# Design note: a two-helix contact surface on the putative pre-16S rRNA nuclease from *Myxococcus xanthus*

Target, putative pre-16S rRNA nuclease (possibly one domain of it): MRTMGLDLGTKTIGVAVSDGLGLTAQGITTVRRTSLKADLAALATVASEHEVTHVVLGLPLNMDGSEGPRAEASRKFADTLAQSLGVTVELWDERLSTVAATRTLLEADVSRARRREVIDQVAAQFILQGWLDAHRPPDTDYHPDDYDSEP

Starting binder, 82 residues: SSEELYLAIVIQLYQFGKLHRAYRRGSPDNRRKIKEVIKEQSKSIDEVLDEYEDLRDDDEELRAALRELRRAKRIIERILRQ

Every structure and every binding change described here was computed by a prediction model; nothing was measured in the lab.

## Tyr14, Val37 and the polar contacts of helix 1

The first design put isoleucine in place of Leu5, asparagine in place of Tyr14 and tyrosine in place of Val37. It ranked far lower in the prediction, so the starting design remained the baseline, the version each new design builds on until one ranks higher. On helix 1, Leu5 had only grazed the target's Ile119, while Tyr14 lay against Gln129 and Asp133 and hydrogen-bonded to Asp133. Val37, on helix 2, covered the target's Asp19 and Leu21. The model could not place the changed binder with confidence, so its new contacts cannot be read. Asparagine's lack of an aromatic ring may have contributed, but the three changes cannot be separated.

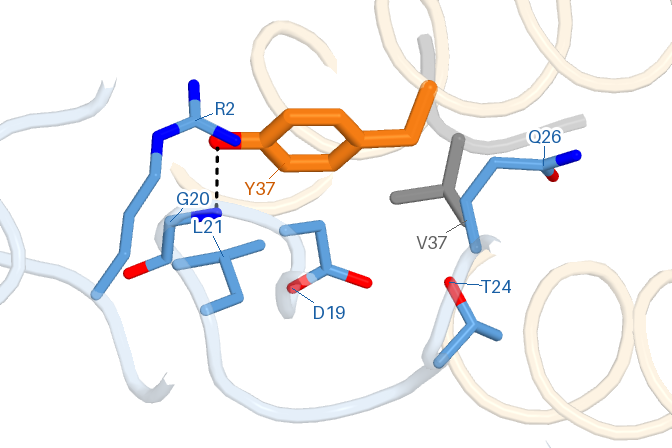
Tyrosine (orange) in place of Val37 (gray), near the target's Asp19, Gly20 and Leu21 (blue). In every panel, a dashed line is a polar contact in that particular model; the text follows the consensus of the predictions, so the two can differ.

The next design carried isoleucine in place of Val10, aspartate in place of Arg21 and serine in place of Glu51. It came out behind the baseline in the prediction. Arg21, on helix 1, had packed against the target's Tyr142 and Tyr147 and formed a salt bridge with Asp146; Asp21 held no steady contact. Ile10 also lost the light touch Val10 had made on Phe126. On helix 2, Glu51 had paired with the target's Arg116, whereas Ser51 only brushed Val118. The binder shifted as well. A likely factor is charge, since aspartate would repel Asp146 where arginine attracted it.

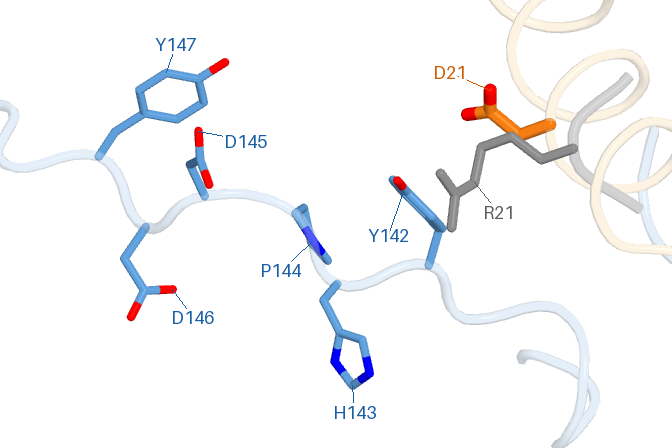
Aspartate in place of Arg21, near the target's Tyr142, Asp146 and Tyr147.

Two neighbors on helix 1 changed next: serine in place of Gln15 and tyrosine in place of Leu19. The calculation strongly disfavored the pair. Gln15 had packed on the target's Thr24 and hydrogen-bonded to the backbone of Ala25 and to Gln129, while Leu19 had covered Leu23 and Thr24. No trustworthy placement emerged for the new side chains. Serine is shorter than glutamine and probably could not span the same polar contacts, though the share owed to Tyr19 is unknown.

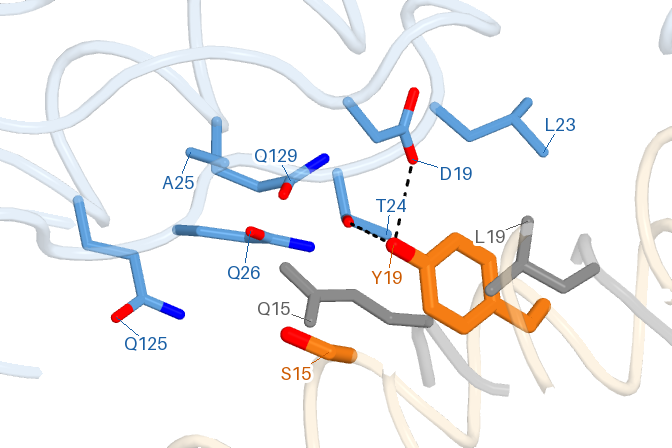
Serine in place of Gln15 and tyrosine in place of Leu19, near the target's Leu23, Thr24, Ala25 and Gln129.

## The start of helix 1 and its partners on helix 2

Valine in place of Glu3 and alanine in place of Val37 made up the following design, which was predicted to impair binding. Near the start of helix 1, Val3 kept Glu3's contact with the target's Leu105. On helix 2, Ala37 merely skimmed Asp19 and lost Leu21, and the binder's Leu19 came away from Leu23. New hydrogen bonds from Ser1 to Asp109 and from Gln41 to Gln26 did not make up the difference. Alanine is probably too small to cover Leu21.

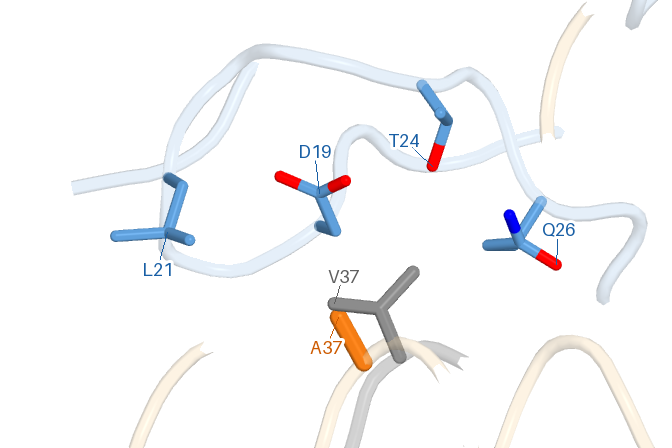
Alanine in place of Val37, near the target's Asp19 and Leu21.

Threonine in place of Ser1, isoleucine in place of Tyr14 and glycine in place of Glu51 were then combined. This design was expected to hurt binding badly. Position 1 touched nothing on the target before or after. Ile14 gave up Gln129 and Asp133 for a faint contact with Phe126, Gly51 lost the salt bridge with the target's Arg116, and the binder's Ile11 left Gln129 as the pose moved. One plausible cause is that isoleucine's side chain cannot hydrogen-bond to Asp133.

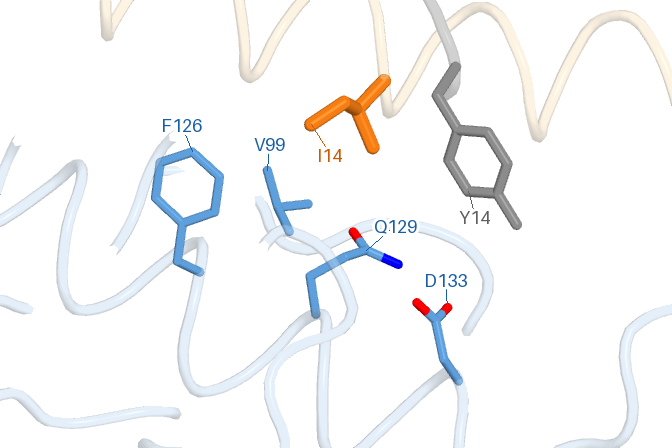
Isoleucine in place of Tyr14, near the target's Phe126, Gln129 and Asp133.

Another design had alanine in place of Ser1, tyrosine in place of Glu3 and histidine in place of Gln41. It ranked level with the baseline, which was kept. Tyr3 still packed on the target's Leu105, His41 touched Gln26 as lightly as Gln41 had, and position 1 stayed free of contact. Although the pose shifted, these local contacts were essentially preserved, which fits the unchanged ranking.

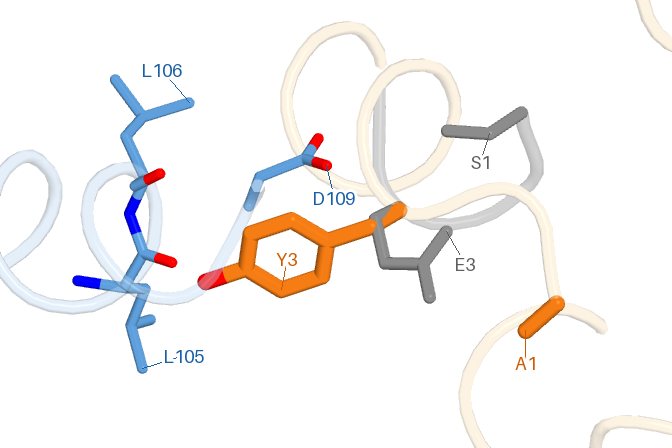
Tyrosine in place of Glu3 and alanine in place of Ser1, near the target's Leu105 and Asp109, with the old binder laid onto the new pose.

Methionine in place of Leu7 and tyrosine in place of Val37 came next, and the design ranked lower. Leu7, on helix 1, had packed on the target's Thr102; Met7 moved to Phe126 instead. Tyr37 kept Asp19 and Leu21 and added a hydrogen bond to the backbone of Gly20. The pose shifted, but the contacts do not clearly explain the loss: position 37 appeared to gain, and the prediction still fell.

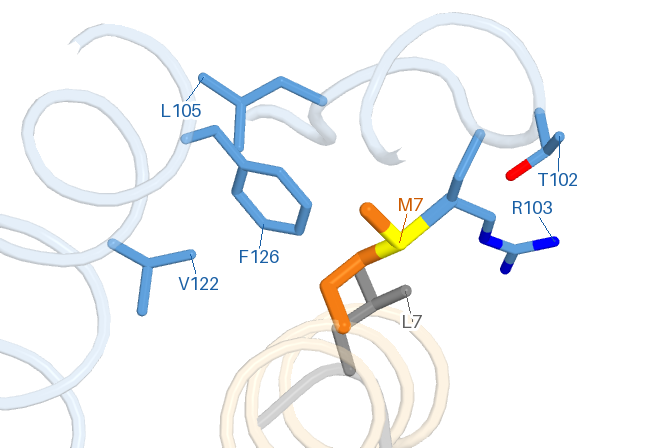
Methionine in place of Leu7, near the target's Thr102, Leu105 and Phe126.

The next design placed proline at Glu3, isoleucine at Glu4 and alanine at Arg24, all on helix 1. It came out ahead in the prediction and became the new baseline, with all three changes carried forward. Pro3 kept the target's Leu105 and added Asp109. Glu4 had packed only on Ile119, whereas Ile4 reached Leu106, Asp109, Arg115, Val118 and Ile119. Position 24 touched nothing in either version. In the shifted pose, Gln12 hydrogen-bonded to the target's Gln26, and Gln15 to Gln26 and Gln125. A greasy isoleucine suits this largely nonpolar patch better than a charged glutamate, although the changes were not tested apart.

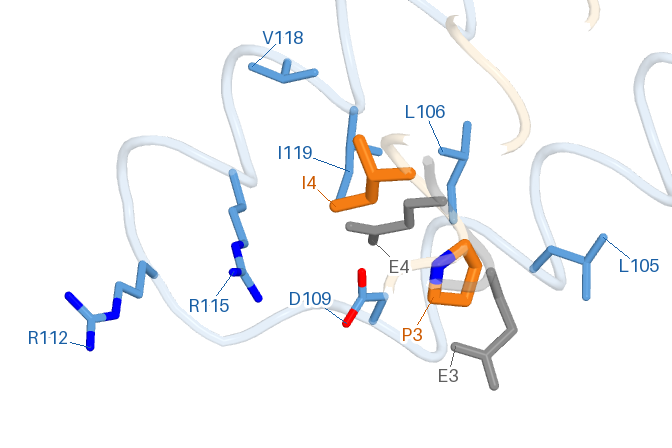
Proline in place of Glu3 and isoleucine in place of Glu4, near the target's Leu105, Leu106, Val118 and Ile119.

## The middle of helix 1

On this new baseline, arginine replaced Ser2, asparagine replaced Ile11 and tyrosine replaced Gln41. The design fell far behind in the prediction. Ile11, midway along helix 1, had packed on the target's Gln125, Phe126 and Gln129, while Ser2 and Gln41 had only grazed Asp109 and Gln26. The model gave no dependable placement for the result. Polar asparagine is a poor match for Phe126, a probable but unisolated cause.

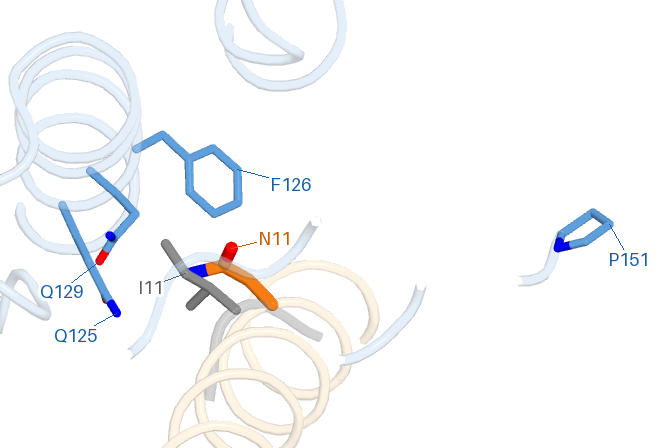
Asparagine in place of Ile11, near the target's Gln125, Phe126 and Gln129.

Leucine in place of Pro3, arginine in place of Tyr14 and arginine in place of Glu51 formed the following design, which was predicted to impair binding. Leu3 held the target's Leu105 but lost Asp109. Tyr14 had packed on Gln129, Asp133 and Pro151 and hydrogen-bonded to Asp133; Arg14 found no steady partner, despite the acidic residue nearby. Glu51's salt bridge with the target's Arg114 gave way to a slight touch on Val118. Leu7 also lost Leu105, and Gln15 its hydrogen bond to Gln125. At position 51, the swap probably set like charges against each other.

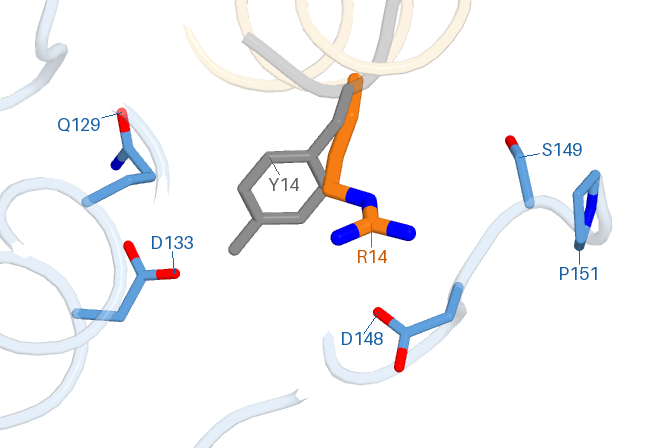
Arginine in place of Tyr14, near the target's Gln129, Asp133 and Pro151.

Three helix 1 positions then changed together: tryptophan in place of Ala8, phenylalanine in place of Tyr14 and serine in place of Leu19. The calculation disfavored this design heavily. Ala8 had just touched the target's Val122, Tyr14 had kept its contacts with Gln129, Asp133 and Pro151, and Leu19 had covered Leu23 and Thr24. The new arrangement could not be modelled reliably. Phenylalanine retains a ring but cannot hydrogen-bond to Asp133, which may be part of the cost.

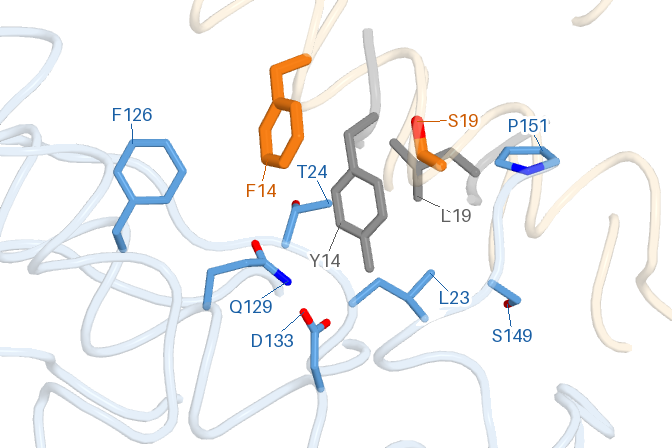
Phenylalanine in place of Tyr14 and serine in place of Leu19, near the target's Leu23, Thr24, Gln129 and Asp133.

Isoleucine in place of Leu7 was paired with glutamate in place of Ala22, and the design ranked far lower. Ile7 kept the target's Thr102, Leu105 and Leu106 and even added Phe126. Glu22, where alanine had touched nothing, packed on Leu23 and formed a salt bridge with Arg136, though near the like-charged Asp139. Elsewhere, Gln12 lost its hydrogen bond to Gln26, Gln15 its bond to Gln125, and the binder's Glu40 its salt bridge with the target's Arg2. These losses may matter, but the mixed contacts do not account for so large a drop.

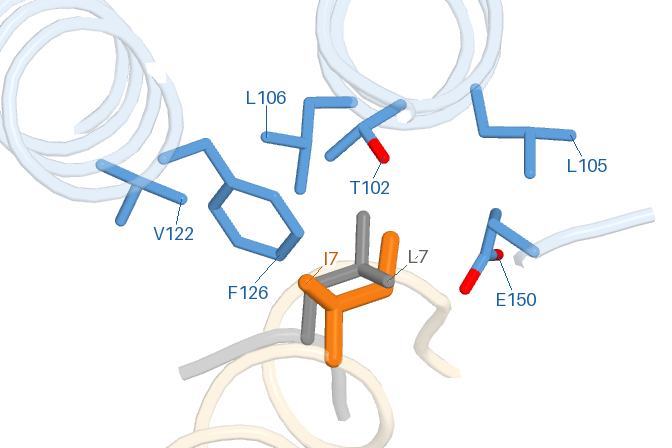
Isoleucine in place of Leu7, near the target's Thr102, Leu105, Leu106 and Phe126.

The next design had valine in place of Ile4 and threonine in place of Ile11. It was expected to hurt binding severely. Ile4 had spread over the target's Leu106, Asp109, Arg115, Val118 and Ile119, and Ile11 over Gln125, Phe126 and Gln129. The model reached no firm placement of the altered binder. Both replacements are smaller, and threonine is also more polar, so nonpolar contact was probably lost; how much each contributed is unknown.

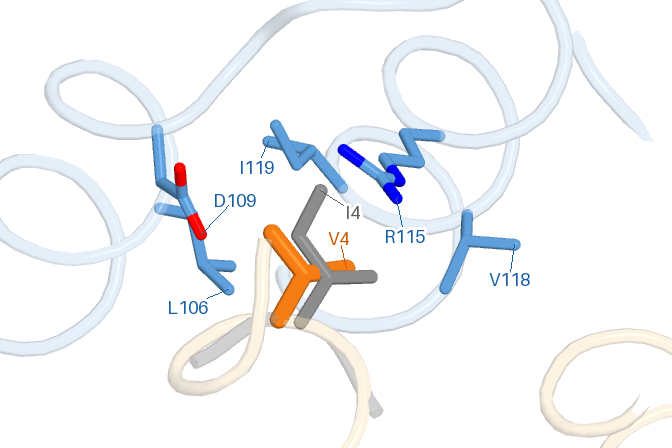
Valine in place of Ile4, near the target's Leu106, Val118 and Ile119.

## Helix 2 and the side chains opposite

On helix 2, arginine replaced both Asn30 and Glu47. This design ranked higher and became the baseline, adding its two changes to the three already carried. Neither original residue had held steady contact. Arg30 now lightly touched the target's Leu21 and Leu23, and Arg47 packed on Val118. The pose shifted: Ile34 gained Leu21, while Pro3 lost Asp109 and Ile4 lost Arg115 and Val118. Arginine's long side chain may help it reach Val118, but the two changes were not separated.

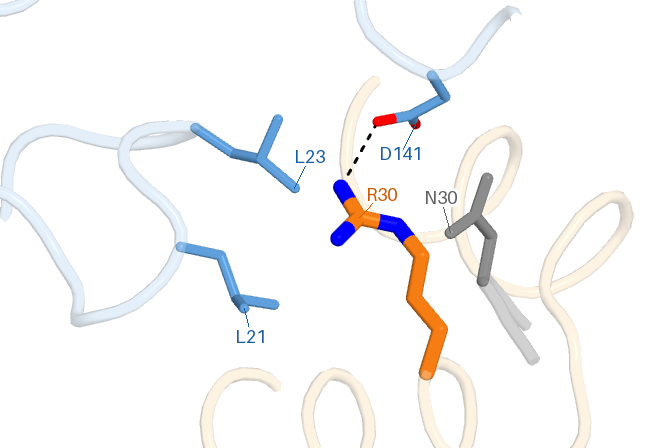
Arginine in place of Asn30, near the target's Leu21, Leu23 and Asp141.

Leucine in place of Ile11 and lysine in place of Gln12 followed, on helix 1. The prediction was practically unchanged, and the baseline stayed. Leu11 kept the target's Gln125 and Phe126 and added Gln129, while Lys12 turned a light touch on Gln125 into a hydrogen bond. Leucine and isoleucine are similar in size and greasiness, which fits the even result.

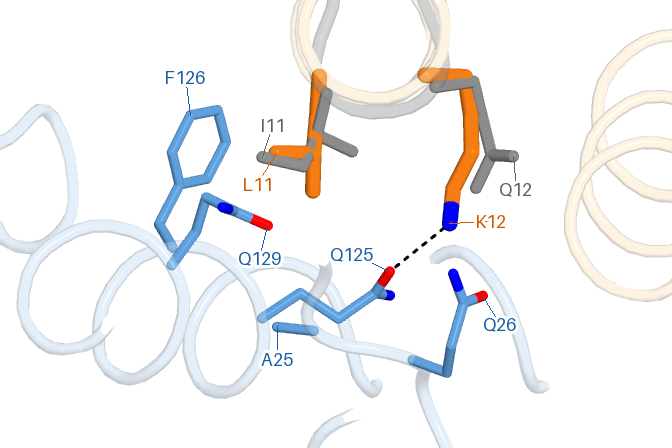
Leucine in place of Ile11 and lysine in place of Gln12, near the target's Gln125, Phe126 and Gln129.

The following design combined threonine in place of Gln15, arginine in place of Val37 and isoleucine in place of Glu51. It came out far behind in the prediction. Thr15 kept the target's Thr24 but lost the hydrogen bonds to the Ala25 backbone and Gln129. Arg37 hydrogen-bonded to Thr24 and the Ala25 backbone and packed on Asp19 and Gln26, but left Leu21. Ile51 exchanged Ile119 for Arg115 and Val118. In the shifted pose, Ala8, Gln12 and Lys18 gained contacts with Val122, Gln125 and Thr24, while Leu19 left Leu23 and Lys33 left Leu21. The reduced nonpolar cover over Leu21 and Leu23 probably outweighed the gains.

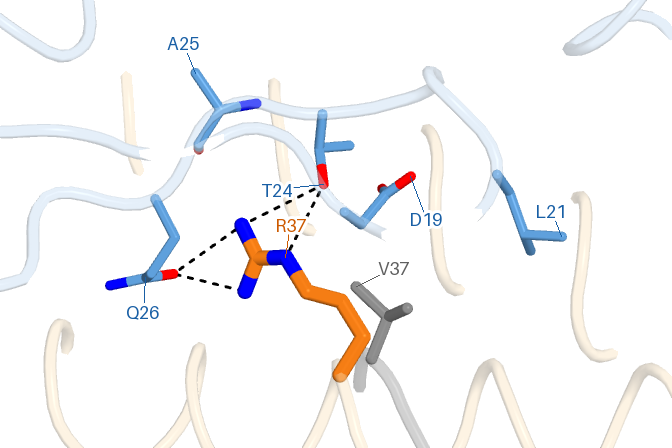
Arginine in place of Val37, near the target's Asp19, Leu21, Thr24 and Ala25.

Aspartate in place of Ile4, tyrosine in place of Arg25 and isoleucine in place of Arg47 came next. The calculation disfavored the design by a wide margin. Asp4 kept the target's Ile119 but lost Leu105 and Leu106, Tyr25 lost a faint touch on Asp141, and Ile47 no longer reached Val118. Ile34 also left Leu21 as the pose moved. A charged aspartate is ill suited to leucines, a likely contributor among several.

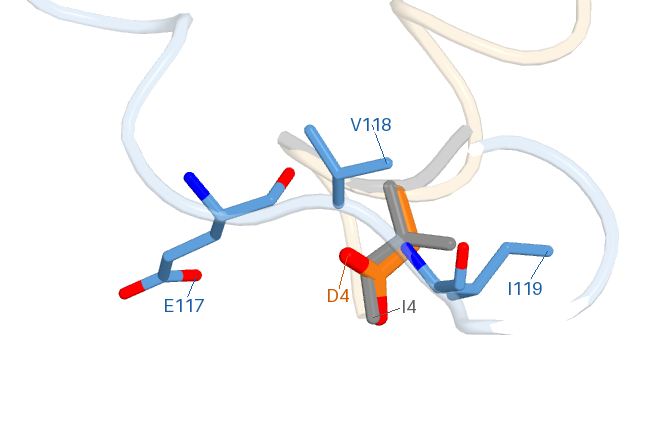
Aspartate in place of Ile4, near the target's Val118 and Ile119, with the old binder laid onto the new pose.

Tyrosine in place of Ile11 and glutamine in place of Arg47 were tried together, and the design was predicted to bind far less well. Ile11 had packed on the target's Gln125 and Phe126, and Arg47 on Val118. The model settled on no clear placement for either newcomer. Tyrosine may be too bulky for a site that accepted both isoleucine and leucine, though Gln47 could share the blame.

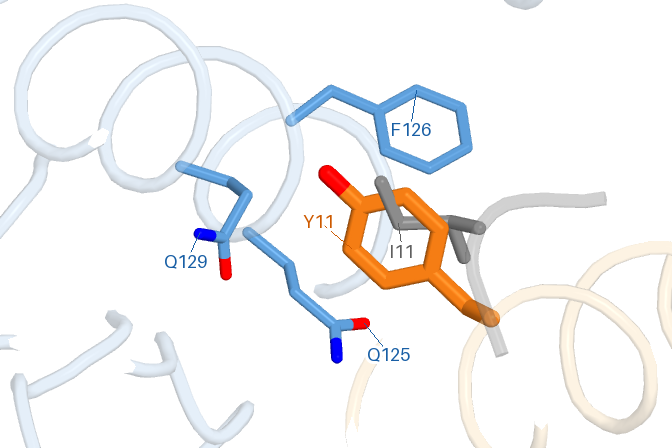
Tyrosine in place of Ile11, near the target's Gln125, Phe126 and Gln129.

Another design set isoleucine in place of Ala8 and aspartate in place of Pro28. It ranked far lower than the baseline. On helix 1, Ile8 packed on the target's Val122, which Ala8 had only touched; position 28, on helix 2, made no contact in either version. The binder shifted, but the listed contacts do not explain the loss: here a fuller nonpolar contact came with a much poorer prediction.

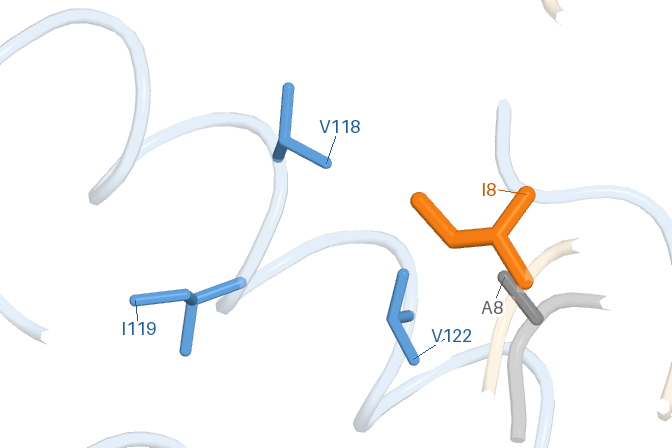
Isoleucine in place of Ala8, near the target's Val118, Ile119 and Val122.

## The final design

The best design overall was the last baseline: proline at position 3, isoleucine at 4, alanine at 24, and arginine at 30 and 47. It ranked far above the starting design, with a confidently predicted interface.

Final binder: SSPILYLAIVIQLYQFGKLHRAYARGSPDRRRKIKEVIKEQSKSIDRVLDEYEDLRDDDEELRAALRELRRAKRIIERILRQ

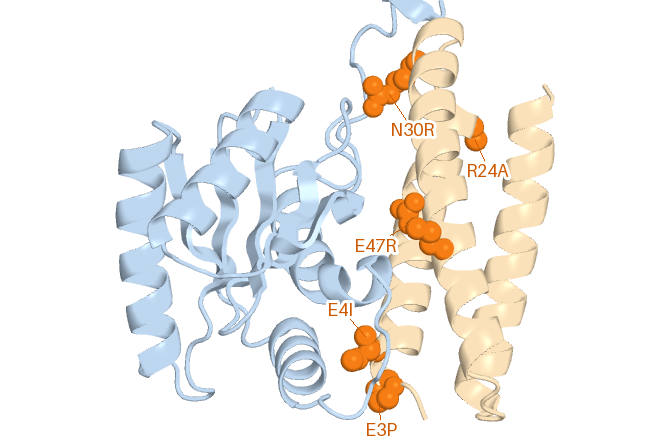
The whole final complex, with the target in pale blue, the binder in pale orange and the side chains that differ from the start as orange spheres.

## What this target wants from a binder

The predictions favor a nonpolar stripe on helix 1. Isoleucine at position 4 suits the target's Leu105, Leu106 and Ile119, and isoleucine or leucine at position 11 suits Phe126; designs with polar or bulkier side chains at 11 fell far behind. Leucine is the safer choice at 7 and 19, and alanine at 8, though every alternative there was tested alongside other changes. Position 3 tolerated several side chains that kept contact with Leu105.

Polar contacts appear to need precise partners. The predictions favor tyrosine at 14, which combines a ring with a hydrogen bond to Asp133, and glutamine at 15, which bonds to the Ala25 backbone and Gln129. On helix 2, they favor valine at 37 over Asp19 and Leu21, arginine at 47 against Val118, and glutamate at 51, near the target's arginines.

The patterns to avoid are charge on the leucine patch, shortened side chains at 15, and acidic residues facing Asp146. Added contacts are no guarantee either, since several designs gained them and still ranked lower. Because most changes were tested in groups, these remain preferences of the model rather than proven rules.